Q: The target is oligo-1,6-glucosidase from Staphylococcus, possibly just one domain of it, and the binder is a nanobody of 122 residues.

Target sequence: MSINVEQQEADDHSILQFYKDLIQLKKSDDTFTYGEFNLIDSENSSIFAYTRTLNNKTAVIVSNLTNQTVSLKTDLELNKGDLKLHNYDTEINTDNIKPFEAFVTMI

Starting design: QVQLVETGGGLVQAGGSLRLSCAASGNNILIFYMGWYRQAPGKQRELVAAINSEGVILYADSVQGRFTISRDNAKNAVYLQMNSLTPEDTAVYFCNALIADEEDLDDVRGYWGQGTQVTVSS

Predicted starting complex, target first:
């Protein structure tokens, strides 16, 4: 791939929009700023995956910055959460976090 | 206009160490993440390490335990300390960052450095 990655950004424009939307969530919900931070699947260094918990409300933030499908090991029931952001229109599948897939769900 | 300025790289013997650095130029910028990708001849570009604004750090499995990413928020910079290098680490290393203007958070852009060659000889 060339160093000028306009093609990748066009294919992943949704990752840019995801981060724009995440900023808005951080402005509107103290969980993202003051919530207790914890890594999810801390042995998995292929994706950003973590939680922020405040007052029994837990935000789950996941983003895959690779062009590979990765799995996320977690006991959290992400499909039962309140999905706030997702740059794919399919159901979250923790066995198959798609290339550049990112989401925020509240549980 | 934001630019990523990369330094470091070069030729090193197997078992040796190198330190890469990347600084984002610009005033009033908000950095969502910075990190490093690499591309070896004949291979696809792959993530090496990244650190986000929350302090979460990623490493590729192949570098875990050998490479350390760190940041200096005052300089808007990240550093990649690469220890125990092997010939398999030979690649062009690219700094990558996702950055917005603090005054216009809807204008988020991806930036890439020009790349720096790392060559590890046996």
């Amino acid at each position: 791939m060339s160093i000028n990655v306009e093609q990748q950004e066009a294919d992943d424009h949704s990752i840019l929009q995801f981060y724009k939307d995440l900023i808005q969530l951080k402005k509107s919900d103290d969980t993202f700023t003051y919530g207790e931070f914890n890594l999810i699947d801390s042995e998995n260094s292929s994706i950003f995956a973590y939680t922020r918990t405040l007052n029994n409300k837990t935000a789950v933030i996941v983003s895959n910055l690779t062009n590979q499908t990765v799995s996320l090991k977690t006991d959290l029931e992400l499909n039962k959460g309140d999905l706030k952001l997702h740059n794919y229109d399919t159901e979250i599948n923790t066995d198959n976090i798609k290339p550049f897939e990112a989401f925020v769900t509240m549980i | 206009q934001v630019q990523l300025v990369e330094t470091g790289g070069g030729l090193v013997q197997a078992g040796g160490s190198l330190r890469l650095s990347c600084a984002a130029s610009g005033n009033n910028i908000l950095i969502f993440y910075m990190g490093w990708y690499r591309q070896a001849p004949g291979k696809q570009r792959e993530l090496v390490a990244a650190i986000n604004s929350e302090g979460v750090i990623l490493y590729a499995d192949s570098v875990q335990g050998r490479f350390t990413i760190s940041r200096d928020n005052a300089k808007n910079a990240v550093y990649l300390q690469m220890n125990s290098l092997t010939p398999e680490d030979t690649a062009v290393y690219f700094c990558n960052a996702l950055i917005a203007d603090e005054e216009d958070l809807d204008d988020v852009r991806g930036y890439w450095g020009q790349g720096t060659q790392v060559t590890v000889s046996s």

How does this design sit on the target?

A: It has no reliably predicted position there. Every structure and outcome here is computed, and none comes from a binding measurement. Residues are numbered sequentially along each chain, not by an antibody scheme. Each mutant is compared with the parent, meaning the best design so far.

Q: What does D107E do in the binder's CDR3?

A: Predicted binding is about the same, so the parent stays. Glutamate keeps the negative charge and adds one methylene of reach, and the binder's placement is uncertain with either residue.

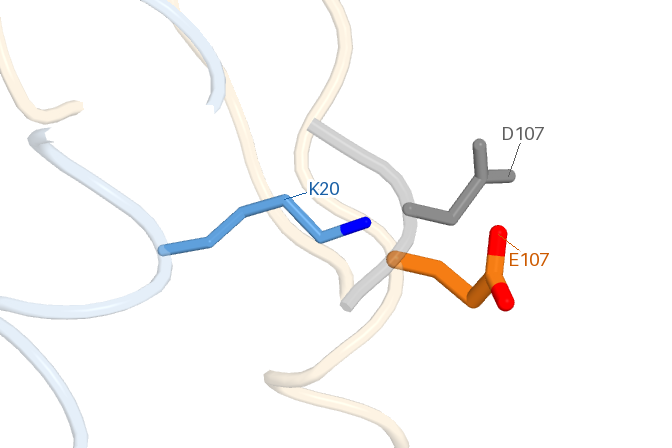
D107E, with the binder's old side chain in gray, its new one in orange and target Lys20 in blue. In every panel, a dashed line is a polar contact in that particular model; the text counts only contacts that most of the models share.

Q: What about L58F, in CDR2?

A: This mutant is a poorer predicted binder. An aromatic ring takes the place of a smaller aliphatic side chain, but neither version docks convincingly, so no contact explains the loss.

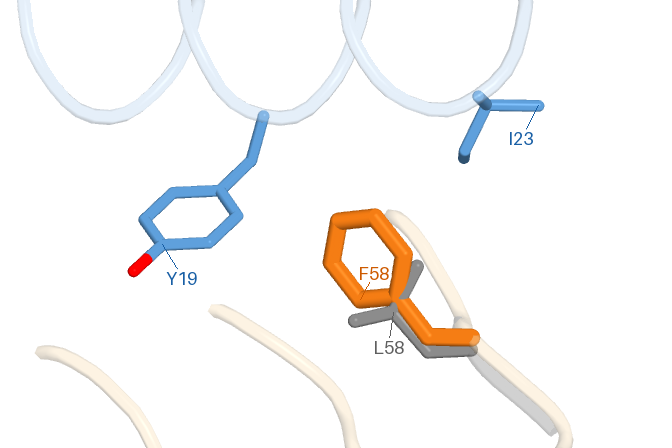
L58F near target Tyr19 and Ile23, with the parent laid onto the mutant's pose.

Q: And N52R, also in CDR2?

A: It is predicted to diminish binding. A short, neutral amide becomes a long, positively charged side chain, and the binder still has no settled site.

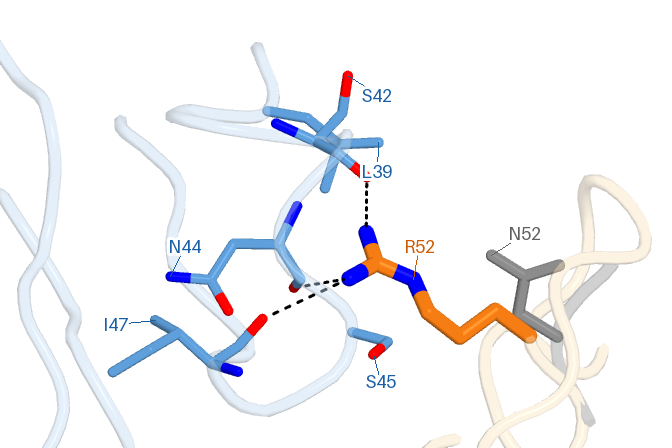
N52R near target Leu39, Ser42, Asn44, Ser45 and Ile47, with the parent laid onto the mutant's pose.

Q: How does an aromatic residue fare there, with N52W?

A: Predicted binding is weaker. Tryptophan offers a broad surface for burial, yet no dependable interface forms around it.

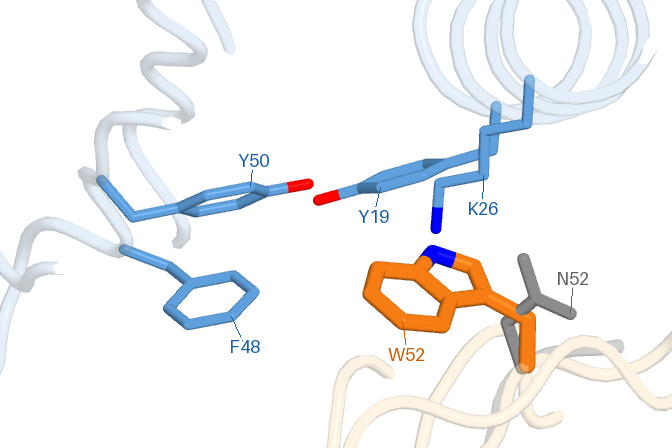
N52W near target Tyr19, Lys26, Phe48 and Tyr50, with the parent superimposed on the mutant.

Q: What happens with L58H?

A: It is a predicted loss. Histidine puts a polar ring where the binder has a hydrophobic leucine, but the docking is too uncertain to say why that matters.

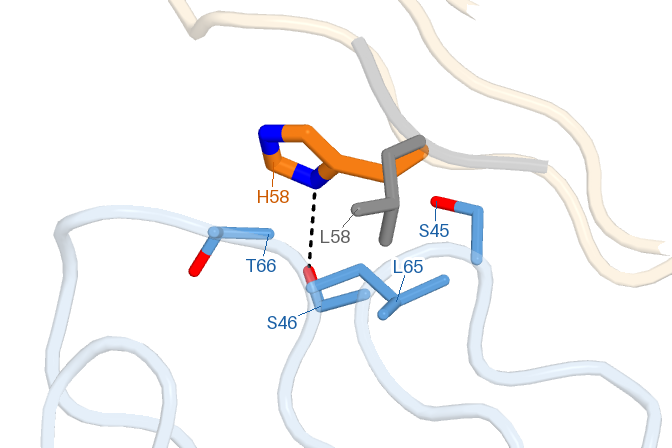
L58H near target Ser45, Ser46, Leu65 and Thr66, with the parent superimposed on the mutant.

Q: And N52I?

A: That is predicted to destabilize the complex. Isoleucine is close to asparagine in size but has no hydrogen-bonding side chain. The binding mode remains unresolved, and the starting design is still the parent.

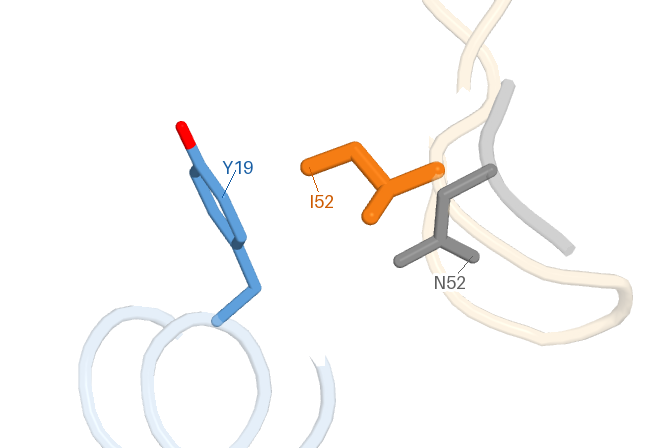
N52I near target Tyr19, with the parent laid onto the mutant's pose.

Q: What does Y59T do, further along CDR2?

A: It is predicted to boost binding greatly, and this mutant becomes the parent. The nanobody now takes up a well-defined position, with its Thr59 just grazing Ser45 in a target loop. So light a touch hardly explains the gain. Removing the bulky tyrosine may let CDR2 settle against the target, though that is an inference.

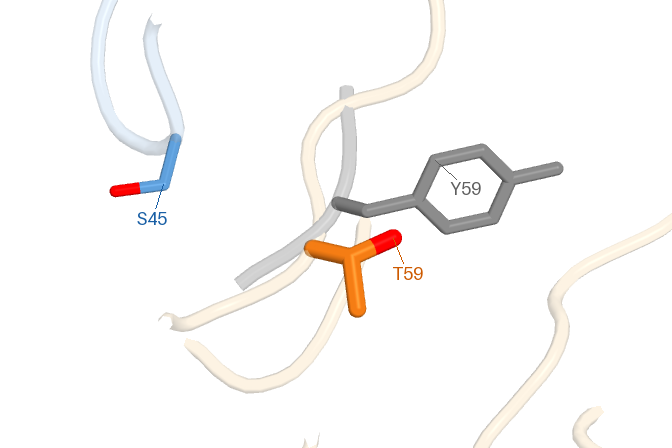
Y59T in the binder, shown with target Ser45.

Q: With Thr59 in place, what about N96L, at the base of CDR3?

A: Predicted binding is far weaker. The binder's Asn96 makes no consistent contact with the target, yet with leucine there the docking becomes uncertain again. The asparagine may support the binder's own loop structure, a role that interface contacts would not reveal.

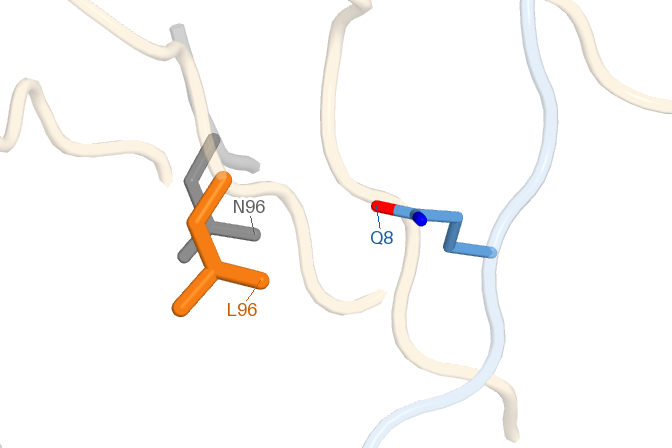
N96L in the binder, shown with target Gln8.

Q: How does R109G, in CDR3, compare with the parent?

A: It is a predicted gain and is carried forward, making the parent Y59T/R109G. Arginine and glycine both merely brush target Leu16, but the binder's Leu105 gains a contact with Lys27 on the target's helix. Losing a long, charged side chain and freeing the backbone may help CDR3 lie along that helix.

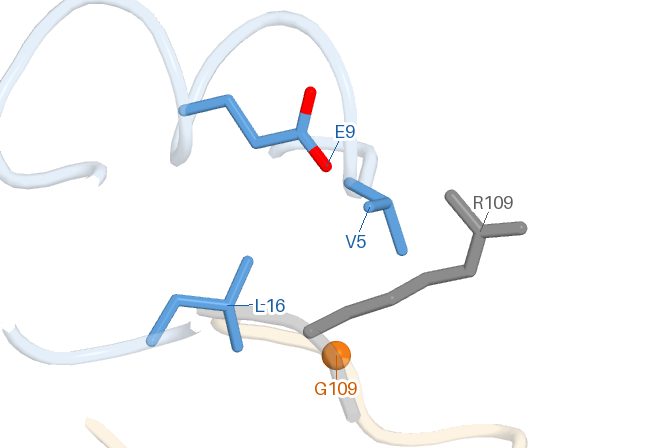
R109G, shown with target Val5, Glu9 and Leu16.

Q: What does the isomer replacement L58I do?

A: It is predicted to destabilize the complex severely. In the parent, Leu58 nestles against target Ser45, Ser46, Ile47, Phe48 and Leu65. Isoleucine loses Ile47 while keeping the rest. The two side chains have the same volume and similar hydrophobicity, so shape is the likely cause: isoleucine branches right beside the backbone, leucine one carbon further out.

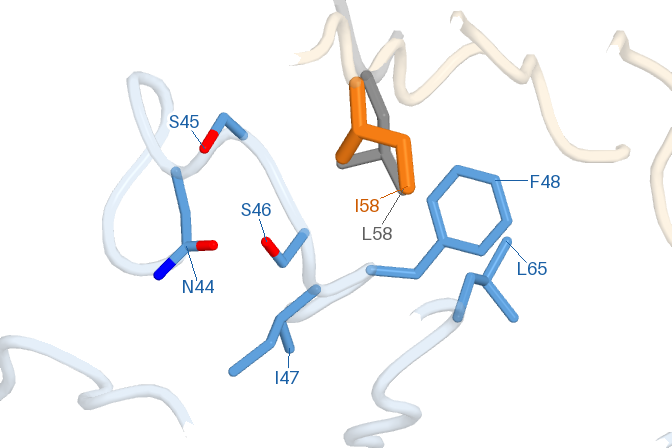
L58I, shown with target Asn44 through Phe48 and Leu65.

Q: And L58F, this time on the Y59T/R109G parent?

A: It is a far poorer predicted binder. The snug fit of the binder's Leu58 gives way to a complex with no reliable arrangement. Phenylalanine is hydrophobic too, but its rigid ring is probably too large for that site.

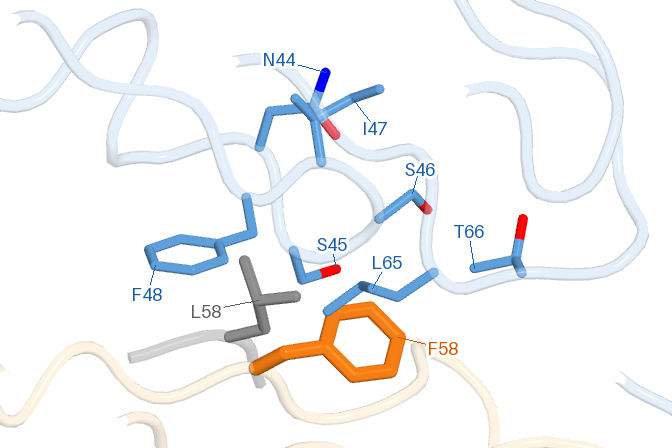
L58F, shown with target Asn44 through Phe48, Leu65 and Thr66.

Q: What comes of L98V, in CDR3?

A: A large predicted gain, and the parent becomes Y59T/L98V/R109G. Both leucine and valine rest against Leu16 and Tyr19 on the target's helix, so the contact partners do not explain the difference. The shorter valine may fit the same hydrophobic patch with less crowding, or its branching may favor an extended backbone there.

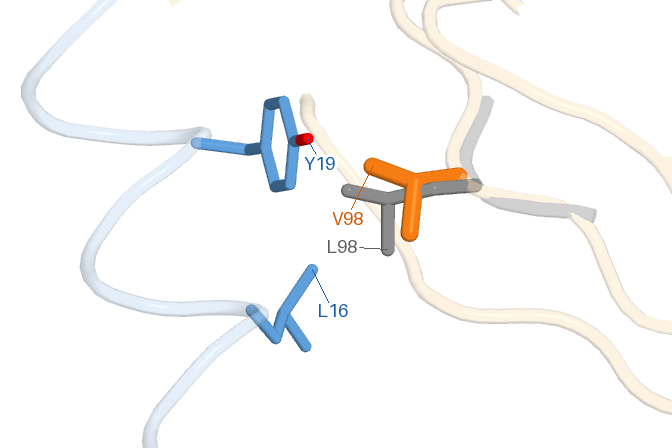
L98V, shown with target Leu16 and Tyr19.

Q: What if the amide in CDR2 is lengthened, with N52Q?

A: That is predicted to diminish binding sharply. Glutamine lies against target Phe48 just as asparagine does, but contacts shift elsewhere. The binder's Tyr33 picks up target Ile15, while its Glu54 loses target Tyr50 and its Leu105 loses target Lys27. One extra methylene seems to nudge the whole binder, with effects reaching CDR3.

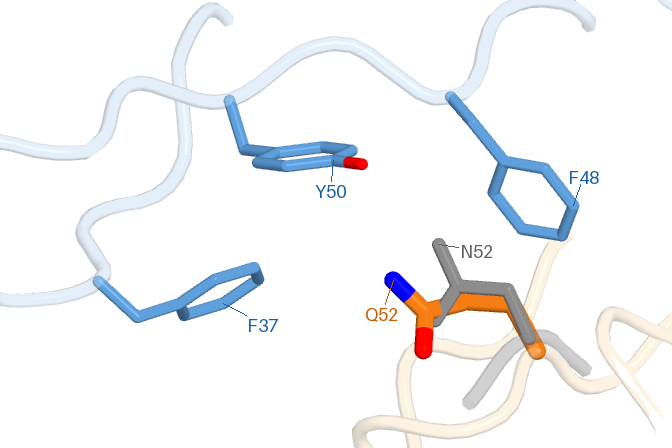
N52Q, shown with target Phe37, Phe48 and Tyr50.

Q: How about T59D?

A: Predicted binding is weaker, so the binder keeps Thr59. Aspartate, like threonine, only skims target Ser45, but the salt bridge from binder Asp106 to target Lys27 disappears. The new negative charge may alter how the binder is seated, although the local contacts do not show how.

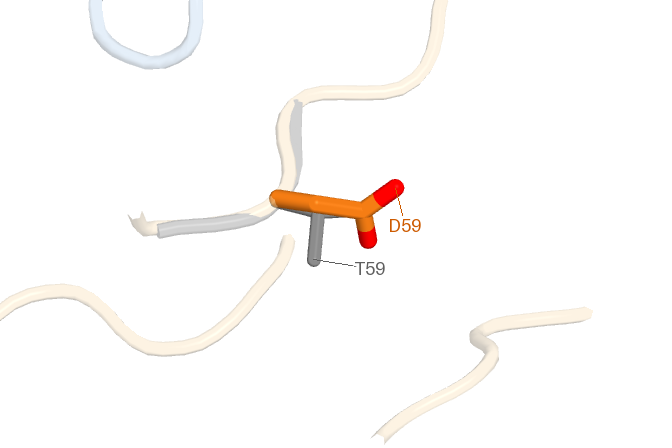
T59D in the binder, with no target residue close enough to be drawn.

Q: What does L58N do?

A: It brings a large predicted loss, and the binder no longer has a definite position. Asparagine branches at the same point as leucine but is polar. Burying an amide beside target Ile47, Phe48 and Leu65 would probably cost hydrogen bonds to water with little in return.

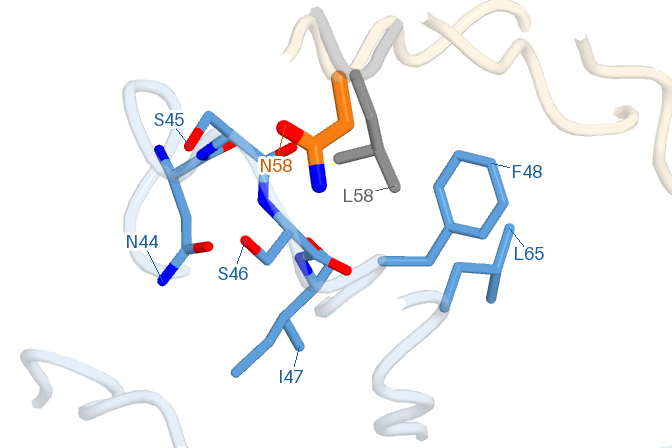
L58N laid onto the parent's pose, with target Asn44 through Phe48 and Leu65.

Q: And V108Y, in CDR3?

A: This mutant is a poorer predicted binder. The binder's Val108 leans on target Lys20. Tyrosine keeps that contact, reaches target Leu16 and forms a hydrogen bond to target Gln17, so the contacts alone would suggest the opposite outcome. Accommodating the ring may strain the loop by more than the new interactions repay.

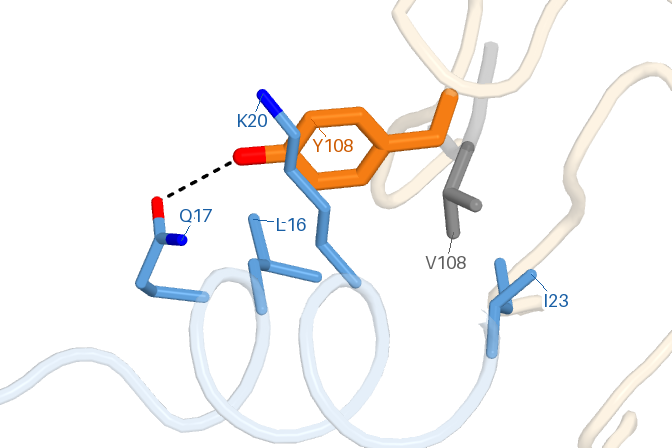
V108Y, shown with target Leu16, Gln17, Lys20 and Ile23.

Q: What is the effect of L58T?

A: It is predicted to destabilize the complex greatly, leaving the docking unresolved. Threonine is shorter than leucine, partly polar, and branched next to the backbone like isoleucine. It probably cannot fill the space that the binder's Leu58 occupies beside target Phe48 and Leu65.

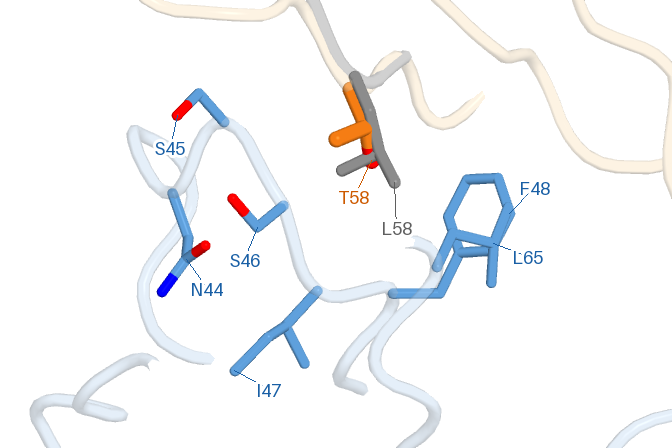
L58T laid onto the parent's pose, with target Asn44 through Phe48 and Leu65.

Q: How does L105I fare in CDR3?

A: Predicted binding is essentially unchanged, and the parent stays. Either side chain lies against target Ile23 and Lys27. A lysine has a long hydrocarbon stem, so this stretch of helix plausibly offers a nonpolar surface that accepts both shapes.

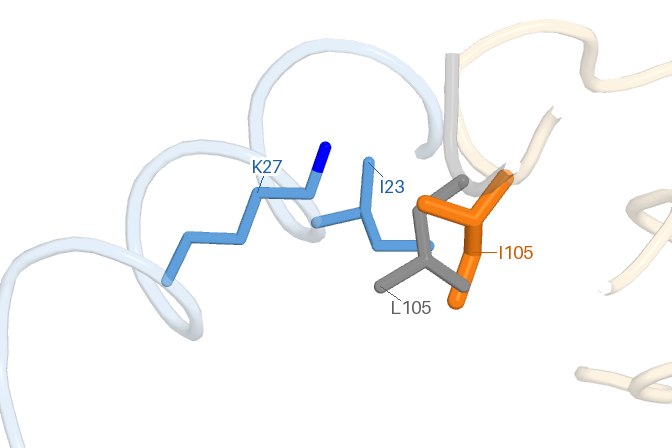
L105I, shown with target Ile23 and Lys27.

Q: And L105V?

A: It is predicted to be about neutral, so the binder keeps Leu105. Valine still reaches target Ile23 and Lys27 despite being shorter. The binder's Val98 loses its contact with target Leu16, at no evident overall cost.

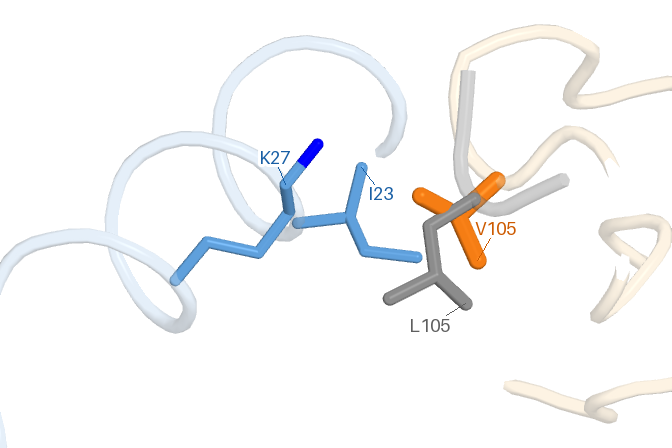
L105V, shown with target Ile23 and Lys27.

Q: Which design is best overall, and how does it sit?

A: It is Y59T/L98V/R109G, a far better predicted binder than the starting design, with a confidently modelled interface.

Final sequence: QVQLVETGGGLVQAGGSLRLSCAASGNNILIFYMGWYRQAPGKQRELVAAINSEGVILTADSVQGRFTISRDNAKNAVYLQMNSLTPEDTAVYFCNAVIADEEDLDDVGGYWGQGTQVTVSS

CDR3 follows the target's helix from Leu16 to Lys27, and CDR2 covers the strands and loop around target Phe48. CDR1 links these two patches, while the framework meets the target's loop from Leu65 to Asn67.

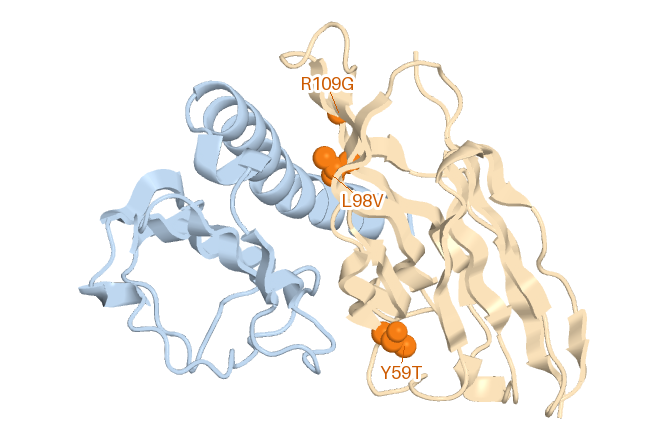
The whole final complex, with the target in pale blue, the binder in pale orange and the side chains changed by Y59T/L98V/R109G as orange spheres.

Q: So what does this target want from a binder?

A: The predictions favor a closely fitted, largely hydrophobic surface around target Phe48 and Leu65. Binder position 58 calls for leucine, since isoleucine, phenylalanine, asparagine and threonine all bring large predicted losses in a docked parent. Position 52 favors the short asparagine over glutamine. Arginine, tryptophan and isoleucine at 52, and histidine at 58, are also predicted losses, though only assessed without a settled pose. Nearby, binder Val56 covers target Phe37, Leu39 and Phe48, and binder Glu54 forms a salt bridge with target Arg52.

Along the helix, the predictions favor compact aliphatic side chains: binder Val98 on target Leu16 and Tyr19, binder Val108 on target Lys20, and leucine, isoleucine or valine at 105 on target Ile23 and Lys27. The binder's Asp106 adds a hydrogen bond to target Gln24 and a salt bridge with Lys27.

The binder's aromatic Phe32 and Tyr33 both meet target Tyr19. In its framework, Leu47 rests on target Leu65 and Thr66, while hydrogen bonds join Tyr37 to the backbone of target Leu65, Gln44 and the Arg45 backbone to target Asn67, and Asp61 to target Ser45. No mutant tests these residues, or binder Glu54, Val56 and Asp106, so their roles rest on the modelled contacts alone.

Binder positions with little or no contact matter too, with threonine favored at 59, asparagine at 96 and glycine at 109. All three retained replacements make a side chain smaller, but the predictions argue against shrinking or reshaping Leu58. They also disfavor aspartate at 59, leucine at 96 and added bulk at 52 or 108, even when that bulk makes new contacts.